User: The target is Knr4/Smi1-like domain-containing protein, from Actinomycetes, with this sequence: MEFEEFEVQVNAFHAERAGRKYPPGFQLFDSWTATDDDLAGVEAELGTQLPSKYKRFMRVFGGGVFSFVELLPAKSPDGRIEDLLSVNAGAYAVPNFVAVAPVGTGDWWGFVSENGVCRDQVSFLDHEDGSIRYDSDDFYEFASIKGLRMGR
The binder is a minibinder that starts as: SSENEVKPMDPEMLEKAEKAAEEVIKELIRKGLMKAYGYDPEGVVLTVVEKLYEVAKENGYPNVDPGDVIRVAVKVPIRYEHLLKEAEKRRRQ

Predicted structure:
Amino acid sequence: MEFEEFEVQVNAFHAERAGRKYPPGFQLFDSWTATDDDLAGVEAELGTQLPSKYKRFMRVFGGGVFSFVELLPAKSPDGRIEDLLSVNAGAYAVPNFVAVAPVGTGDWWGFVSENGVCRDQVSFLDHEDGSIRYDSDDFYEFASIKGLRMGR
Amino acid sequence: SSENEVKPMDPEMLEKAEKAAEEVIKELIRKGLMKAYGYDPEGVVLTVVEKLYEVAKENGYPNVDPGDVIRVAVKVPIRYEHLLKEAEKRRRQ
């Protein structure tokens, strides 16, 4: 999926929900946008290049809640929320995998890294057996299906 | 006072919130509200949010951080769908 197609879906999602009333404090978008320096710092510390589509997503839309999925921010806004480094550079980091979104069961969505470069594909990591499975062709497809719930 | 300040969930409160969210989902499934109607994920999230505010109040969080509640609640529909796909996959093997 290309950025322009994905951006149309994001705008359509917001337009469909315009004018709805929600409980106080309810919002479906944290929009904790990353800077280029945040992303470069993550790449340097983890020793791998993040996918270009993912990096653009993080600069434009950001981490935290993204509609119906939670995404790790590139840098914690307050130091208590987990971020890319706190999850992927910790004692339980998984070799050759960069986790970007928690399932909530100890499992993760993320990117397989090979030879210092992440694949564009989003994969599912099962924490019980360490298996890695295909989820989506790229991060825009992932965010569209899991976050915006497009095609449901 | 401190009772009026927004209070972030600590790890123990997060665990209780996750368990309460799971019980909401199980109940919605028993009632056929998630499968029989091609469920509305926003409606499910809002139902979970309401329950989590109740549980938070009962556990010493009368002004719980809404961000913590929402982050727990938004994962519930997608986590459940993932678990269903896994169970279906094992049944076919």
């Amino acid at each position: 999926m290309e950025f322009e197609e994905f951006e149309v879906q994001v705008n359509a999602f917001h337009a469909e929900r315009a004018g709805r009333k929600y409980p106080p404090g309810f919002q479906l978008f944290d929009s904790w946008t990353a800077t280029d320096d945040d992303l470069a710092g993550v790449e340097a510390e983890l020793g791998t290049q993040l996918p270009s589509k993912y990096k653009r997503f993080m600069r434009v839309f950001g981490g935290g809640v993204f509609s119906f999925v939670e995404l790790l921010p590139a840098k914690s806004p307050d130091g208590r929320i987990e971020d890319l480094l706190s999850v992927n550079a910790g004692a339980y980091a998984v070799p050759n995998f960069v986790a970007v979104a928690p399932v909530g069961t100890g499992d993760w969505w993320g990117f397989v890294s090979e030879n210092g470069v992440c694949r564009d594909q989003v994969s599912f990591l099962d924490h019980e057996d360490g298996s890695i499975r295909y989820d989506s062709d790229d991060f825009y497809e992932f965010a569209s299906i899991k976050g915006l719930r497009m095609g449901r | 006072s401190s009772e009026n300040e927004v209070k972030p969930m600590d790890p123990e409160m997060l665990e209780k919130a996750e368990k309460a969210a799971e019980e909401v989902i199980k109940e919605l499934i028993r009632k056929g509200l998630m499968k029989a109607y091609g469920y509305d994920p926003e409606g499910v999230v809002l139902t979970v949010v309401e329950k989590l505010y109740e549980v938070a109040k009962e556990n010493g969080y009368p002004n719980v951080d809404p961000g913590d509640v929402i982050r727990v609640a938004v994962k519930v529909p997608i986590r459940y769908e993932h678990l269903l796909k896994e169970a279906e996959k094992r049944r076919r093997q």
None of what follows has been tested at the bench: the structures and the outcomes alike are computed.

User: Give me a call on R71G: keep, cut, or indifferent?

Reply: Cut; predicted binding is far worse, so the working design stays as it is. The binder's R71 sits on helix 3, where it forms a salt bridge with the target's D30 and lies against W32, V65 and E70. The G71 variant gives no reliable modelled complex, so its own contacts can't be read. The likely reason is that glycine has no side chain, so it offers neither the positive charge nor the long reach that arginine brings to this spot.

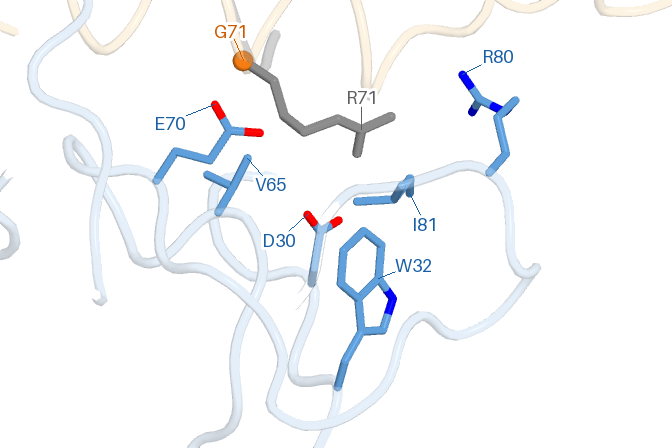
R71G, with the old side chain in gray, the new residue in orange and the target's D30, W32, V65, E70, R80 and I81 in blue. Throughout, dashed lines are the polar contacts of just the one model drawn; the text goes by what most predictions agree on, which may be fewer bonds.

User: Say whether R79V hurts or helps the binder's binding to the target.

Reply: Neither; the prediction is about level, and R79 stays. Further along helix 3, R79 rests on the target's T105. V79 still touches T105 and adds G104, while the binder's K75 loses its contact with P102. R79 has no charged partner here, which may be why an uncharged side chain serves about as well.

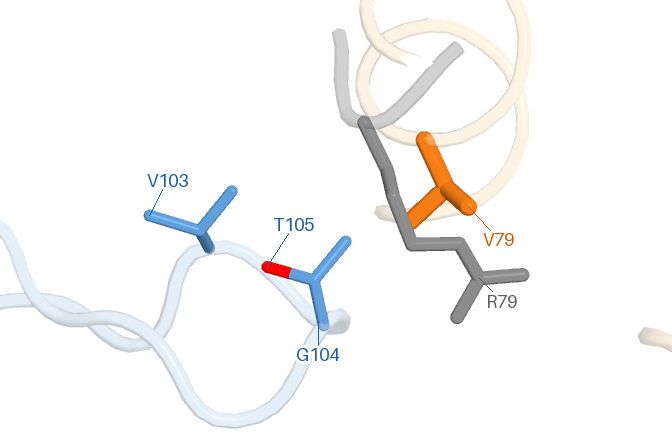
R79V beside the target's V103, G104 and T105.

User: Would you be able to tell me whether E42K damages the interface between this binder and the target?

Reply: Yes, binding likely suffers, and by a large margin; E42 stays. On helix 2, E42 forms salt bridges with the target's R17 and R20, hydrogen-bonds to Y22 and touches F68. The variant yields no dependable modelled complex. Lysine reverses the charge, so it would probably repel the two arginines that glutamate attracts.

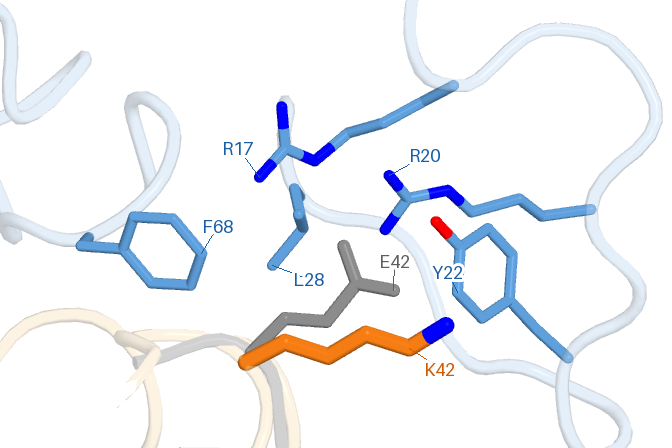
E42K, laid onto the earlier design's pose, near the target's R17, R20, Y22, L28 and F68.

User: True or false: the E42A variant would outperform the working design in binding the target.

Reply: False, it is predicted to underperform badly, and E42 stays again. Alanine brings no repulsion, yet the modelled complex is still unreliable. Its short, uncharged side chain can't form the salt bridges to R17 and R20 or the hydrogen bond to Y22, so losing the attraction is probably costly in itself.

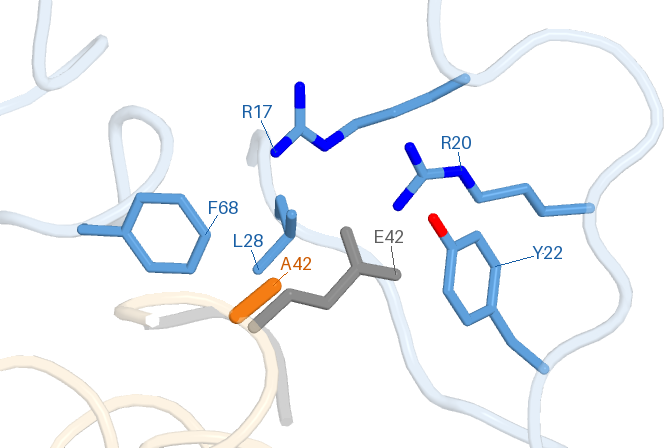
E42A, laid onto the earlier design's pose, near the target's R17, R20, Y22, L28 and F68.

User: What happens to binding of the target when the binder carries V49R?

Reply: Binding probably deteriorates, and sharply; V49 stays. V49, on helix 2, sits against the target's F26. R49 actually touches more: P23, F26 and, through a hydrogen bond, the backbone of P24. Elsewhere, the binder's P66 loses G25 and K75 loses P102. The added contacts evidently don't compensate. One plausible cost is placing a large charged group where a small hydrophobic one met an aromatic ring.

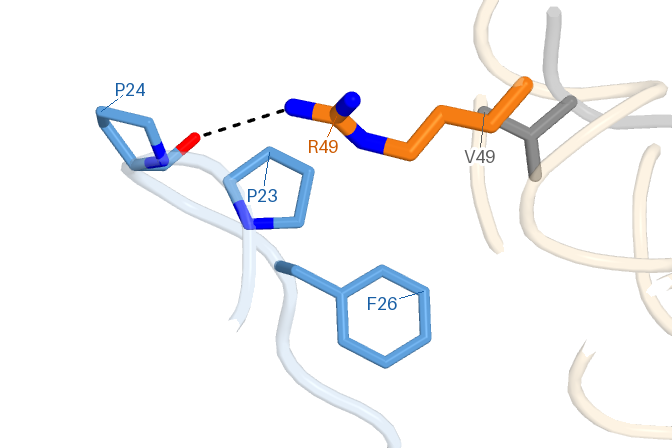
V49R beside the target's P23, P24 and F26.

User: Back to helix 2. Give me a call on E42Q: keep, cut, or indifferent?

Reply: Cut; predicted binding is far worse, and the working design is unchanged. Glutamine is nearly the same size as glutamate and still polar, but it is neutral. Once more there is no trustworthy modelled complex. With lysine, alanine and glutamine all failing in the predictions, the shared loss is the negative charge facing R17 and R20, which is probably what this position needs.

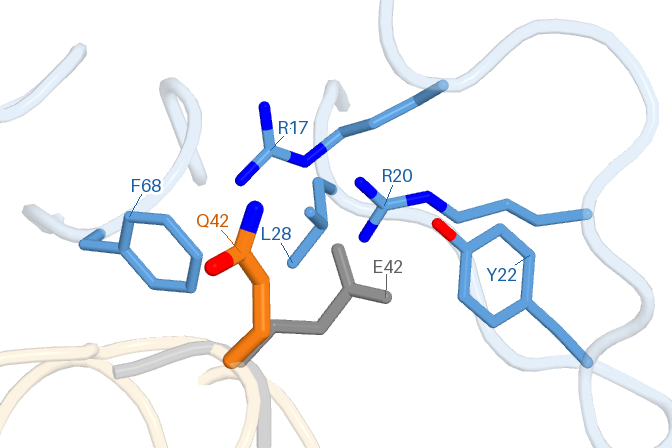
E42Q, laid onto the earlier design's pose, near the target's R17, R20, Y22, L28 and F68.

User: Say whether G38N hurts or helps the binder's binding to the target.

Reply: It helps, according to the prediction, so N38 is carried forward into the working design. G38 lies in a loop and has no steady contact with the target; N38 only grazes R149. Around it, the binder's Y37 now meets R149, V74 reaches V69 and H82 reaches V103, while P8 and D65 lose R80 and I70 loses V65. That mixed exchange doesn't clearly explain the gain. Asparagine is less flexible than glycine, so a steadier loop is one possibility.

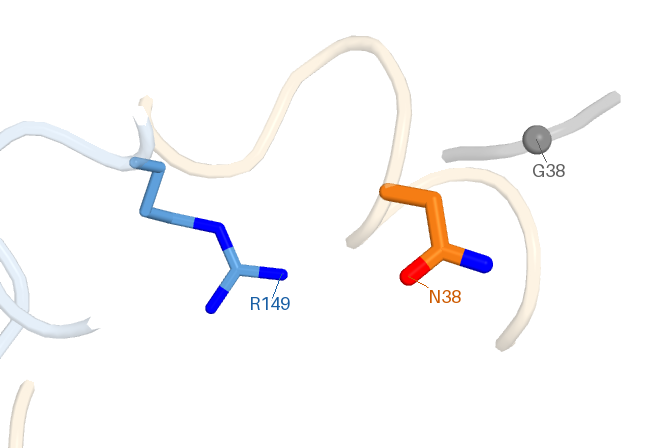
G38N near the target's R149, with the old binder laid onto the new pose.

User: Would you be able to tell me whether P41V damages the interface between this binder and the target?

Reply: No, binding likely holds at about the same level, and P41 stays. P41, on helix 2, touches the target's F68 and R149, and V41 touches both as well. Other contacts shift: P8 and D65 regain R80, while Y37 loses R149 and R71 loses W32. Both side chains are compact and nonpolar, which probably explains the easy exchange.

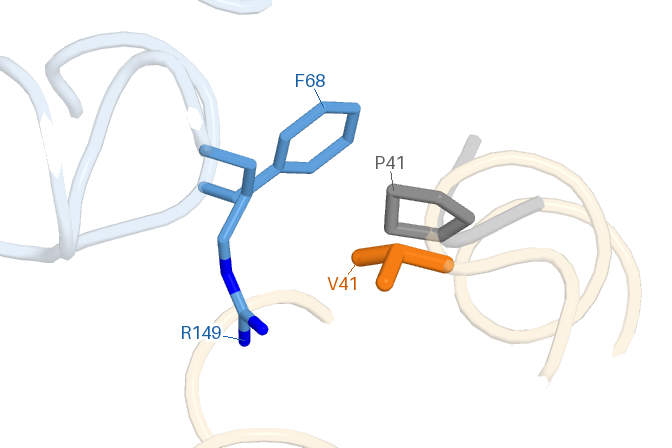
P41V beside the target's F68 and R149.

User: True or false: the I78M variant would outperform the working design in binding the target.

Reply: False, the two are predicted to tie, and I78 stays. I78, on helix 3, lies against the target's V69 and W109, and M78 keeps both contacts. One hydrophobic side chain appears to stand in for another here.

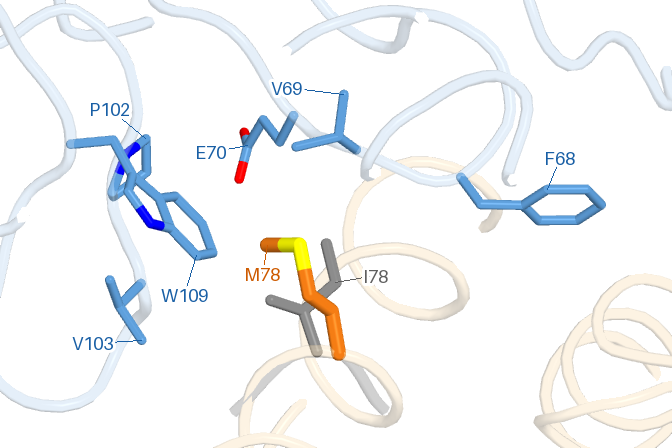
I78M near the target's F68, V69, E70, P102, V103 and W109.

User: What happens to binding of the target when the binder carries I78R?

Reply: Binding probably stays about level, and I78 stays. R78 gives up V69 but still touches W109. Arginine's long side chain can lie along an aromatic ring despite its charge, which may be why this position tolerates it as well as methionine.

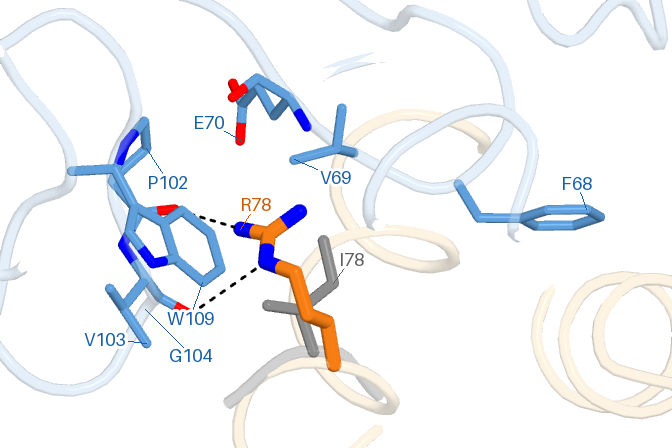
I78R near the target's F68, V69, E70, P102, V103, G104 and W109.

User: Give me a call on N38K: keep, cut, or indifferent?

Reply: Indifferent; predicted binding is about flat, and N38 stays. K38 loses even the faint contact N38 had with the target's R149. That contact therefore probably contributes little, and asparagine's advantage over glycine likely lies elsewhere.

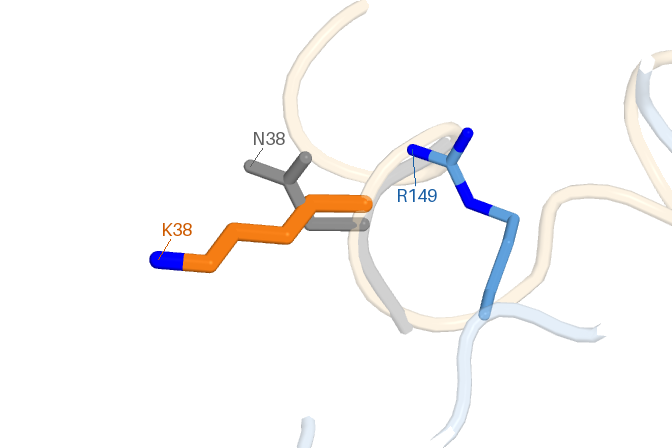
N38K near the target's R149.

User: Say whether M9E hurts or helps the binder's binding to the target.

Reply: It hurts, by a wide predicted margin, and M9 stays. M9 is a loop residue that only brushes the target's R80, and E9 has no steady contact at all. Meanwhile N38 gains a hydrogen bond to R149, D65 a salt bridge with R80 and R71 a contact with E70; only V74's contact with V69 is lost. These contacts don't explain so large a drop.

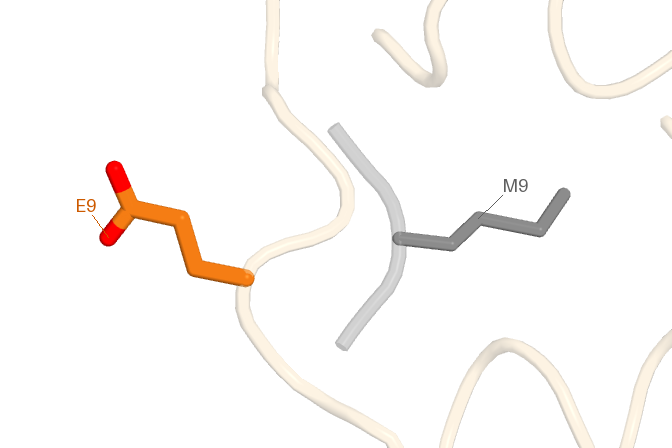
M9E, with the old binder laid onto the new pose and no target residue close enough to be drawn.

User: Would you be able to tell me whether E86R damages the interface between this binder and the target?

Reply: No, binding likely holds about level, and E86 stays. E86, on helix 3, pairs with the target's R133. R86 instead forms salt bridges with D107, D126 and E128, and the binder's R90 also pairs with E128. The target has both charges within reach, so either sign can probably find a partner.

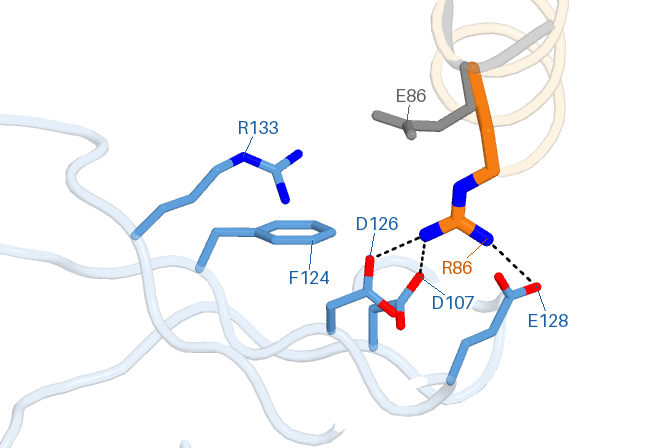
E86R near the target's D107, F124, D126, E128 and R133.

User: True or false: the P8D variant would outperform the working design in binding the target.

Reply: False, it is predicted to underperform by a large margin, and P8 stays. P8, in the same loop as M9, only skims the target's R80, whereas D8 forms a salt bridge with it. D65 also pairs with R80, but V49 loses F26, I70 loses Q27 and V74 loses V69. Those lost contacts, mostly hydrophobic, may outweigh the new charge pairs, though the size of the drop isn't fully explained.

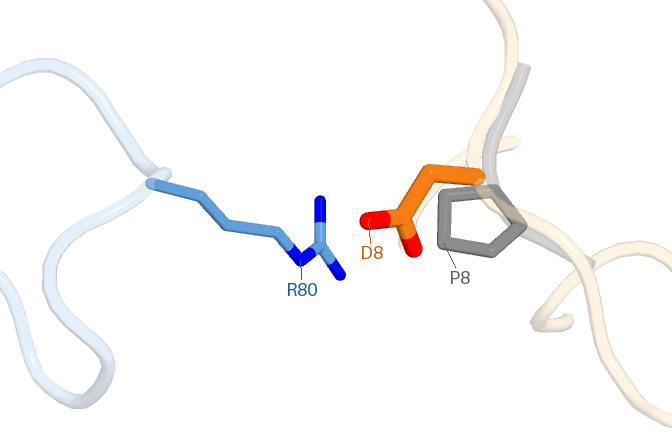
P8D near the target's R80, with the old binder laid onto the new pose.

User: What happens to binding of the target when the binder carries D68I?

Reply: Binding probably deteriorates, and strongly; D68 stays. D68, on helix 3, forms a salt bridge with the target's R80, while I68 has no steady contact. R71 also loses its salt bridge with D30, although K75 gains one with E70. Isoleucine has no charge to offer R80, which is the likeliest reason for the loss.

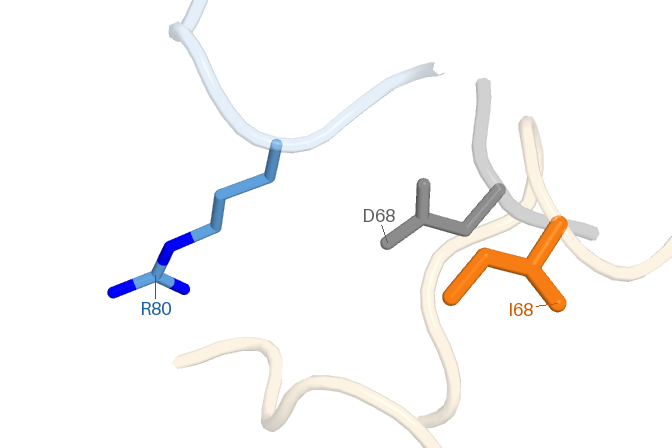
D68I near the target's R80.

User: Give me a call on D68P: keep, cut, or indifferent?

Reply: Cut; predicted binding is worse, though the drop is less severe than with isoleucine. D68 stays. P68 also leaves R80 without its partner, and I70 loses Q27. Two quite different uncharged residues fall short here, consistent with a need for aspartate's negative charge.

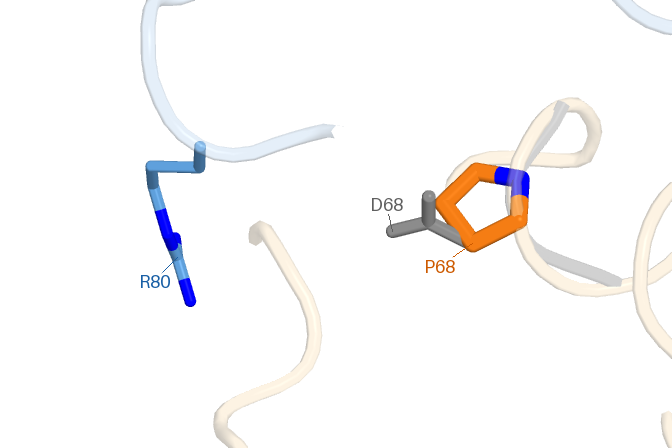
D68P near the target's R80.

User: Say whether E81D hurts or helps the binder's binding to the target.

Reply: It hurts, with a large predicted loss, and E81 stays. E81, on helix 3, forms a salt bridge with the target's R149. D81 keeps that and adds R152, so the charge pairing isn't what fails. However, I70 loses Q27, and both V74 and I78 lose V69. Aspartate is shorter, so keeping its pairs may shift the helix slightly; that is only an inference.

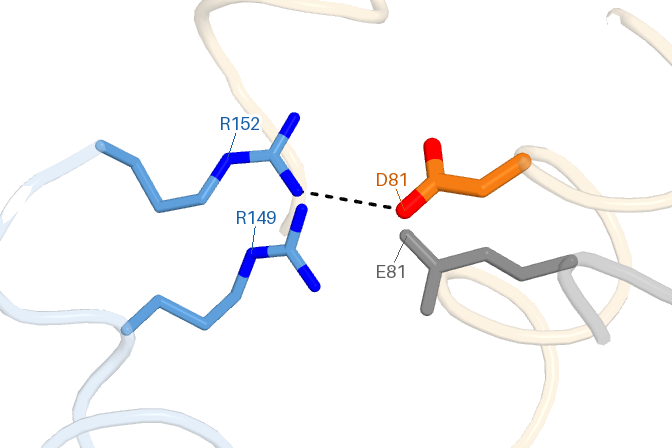
E81D beside the target's R149 and R152.

User: Would you be able to tell me whether P77M damages the interface between this binder and the target?

Reply: No, it likely benefits binding, so M77 joins N38 in the working design. P77, on helix 3, has no steady contact with the target, whereas M77 reaches F68. Y39 gains a hydrogen bond to R149 and I78 a contact with V103, while Y37 loses R149 and V49 loses F26. Methionine's long hydrophobic side chain probably suits the aromatic F68.

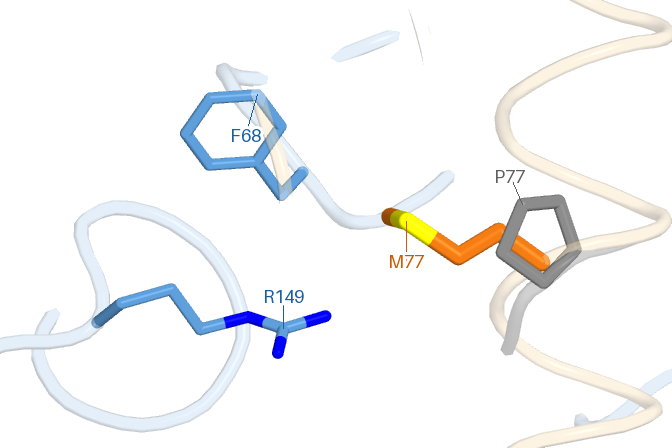
P77M near the target's F68 and R149.

User: Which design comes out best overall?

Reply: The one carrying G38N + P77M, which is predicted to bind far better than the starting design. Its sequence is: SSENEVKPMDPEMLEKAEKAAEEVIKELIRKGLMKAYNYDPEGVVLTVVEKLYEVAKENGYPNVDPGDVIRVAVKVMIRYEHLLKEAEKRRRQ

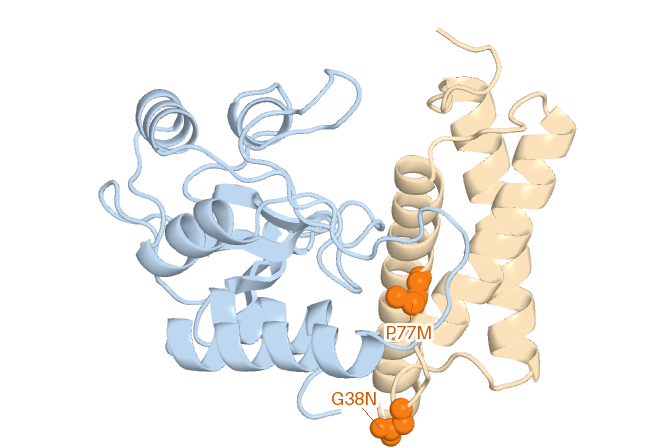
The whole final complex, with the target in pale blue, the binder in pale orange and the side chains that differ from the start as orange spheres.

User: So what does this target want from a binder?

Reply: The predictions favor acids placed against its arginines. Position 42 needs glutamate for R17 and R20, since lysine, alanine and glutamine all fail there. Position 68 favors aspartate for R80, and position 81 favors glutamate near R149, where even aspartate falls short. Position 71 favors arginine, which meets D30 and the surface around W32 and V65, though only glycine was tried against it.

Between the charges, hydrophobic side chains suit F26, F68 and V69. Keep valine at 49, and prefer methionine to proline at 77. Position 78 is more forgiving: isoleucine, methionine and arginine all score alike beside W109. Positions 41, 79 and 86 also tolerate the replacements tried. At 38, asparagine is favored over glycine and lysine matches it, for reasons the contacts leave open.

Avoid removing or reversing the charge at 42, putting arginine at 49, or adding acids at 8 and 9, even where a new salt bridge looks attractive. A new contact is no guarantee of better predicted binding.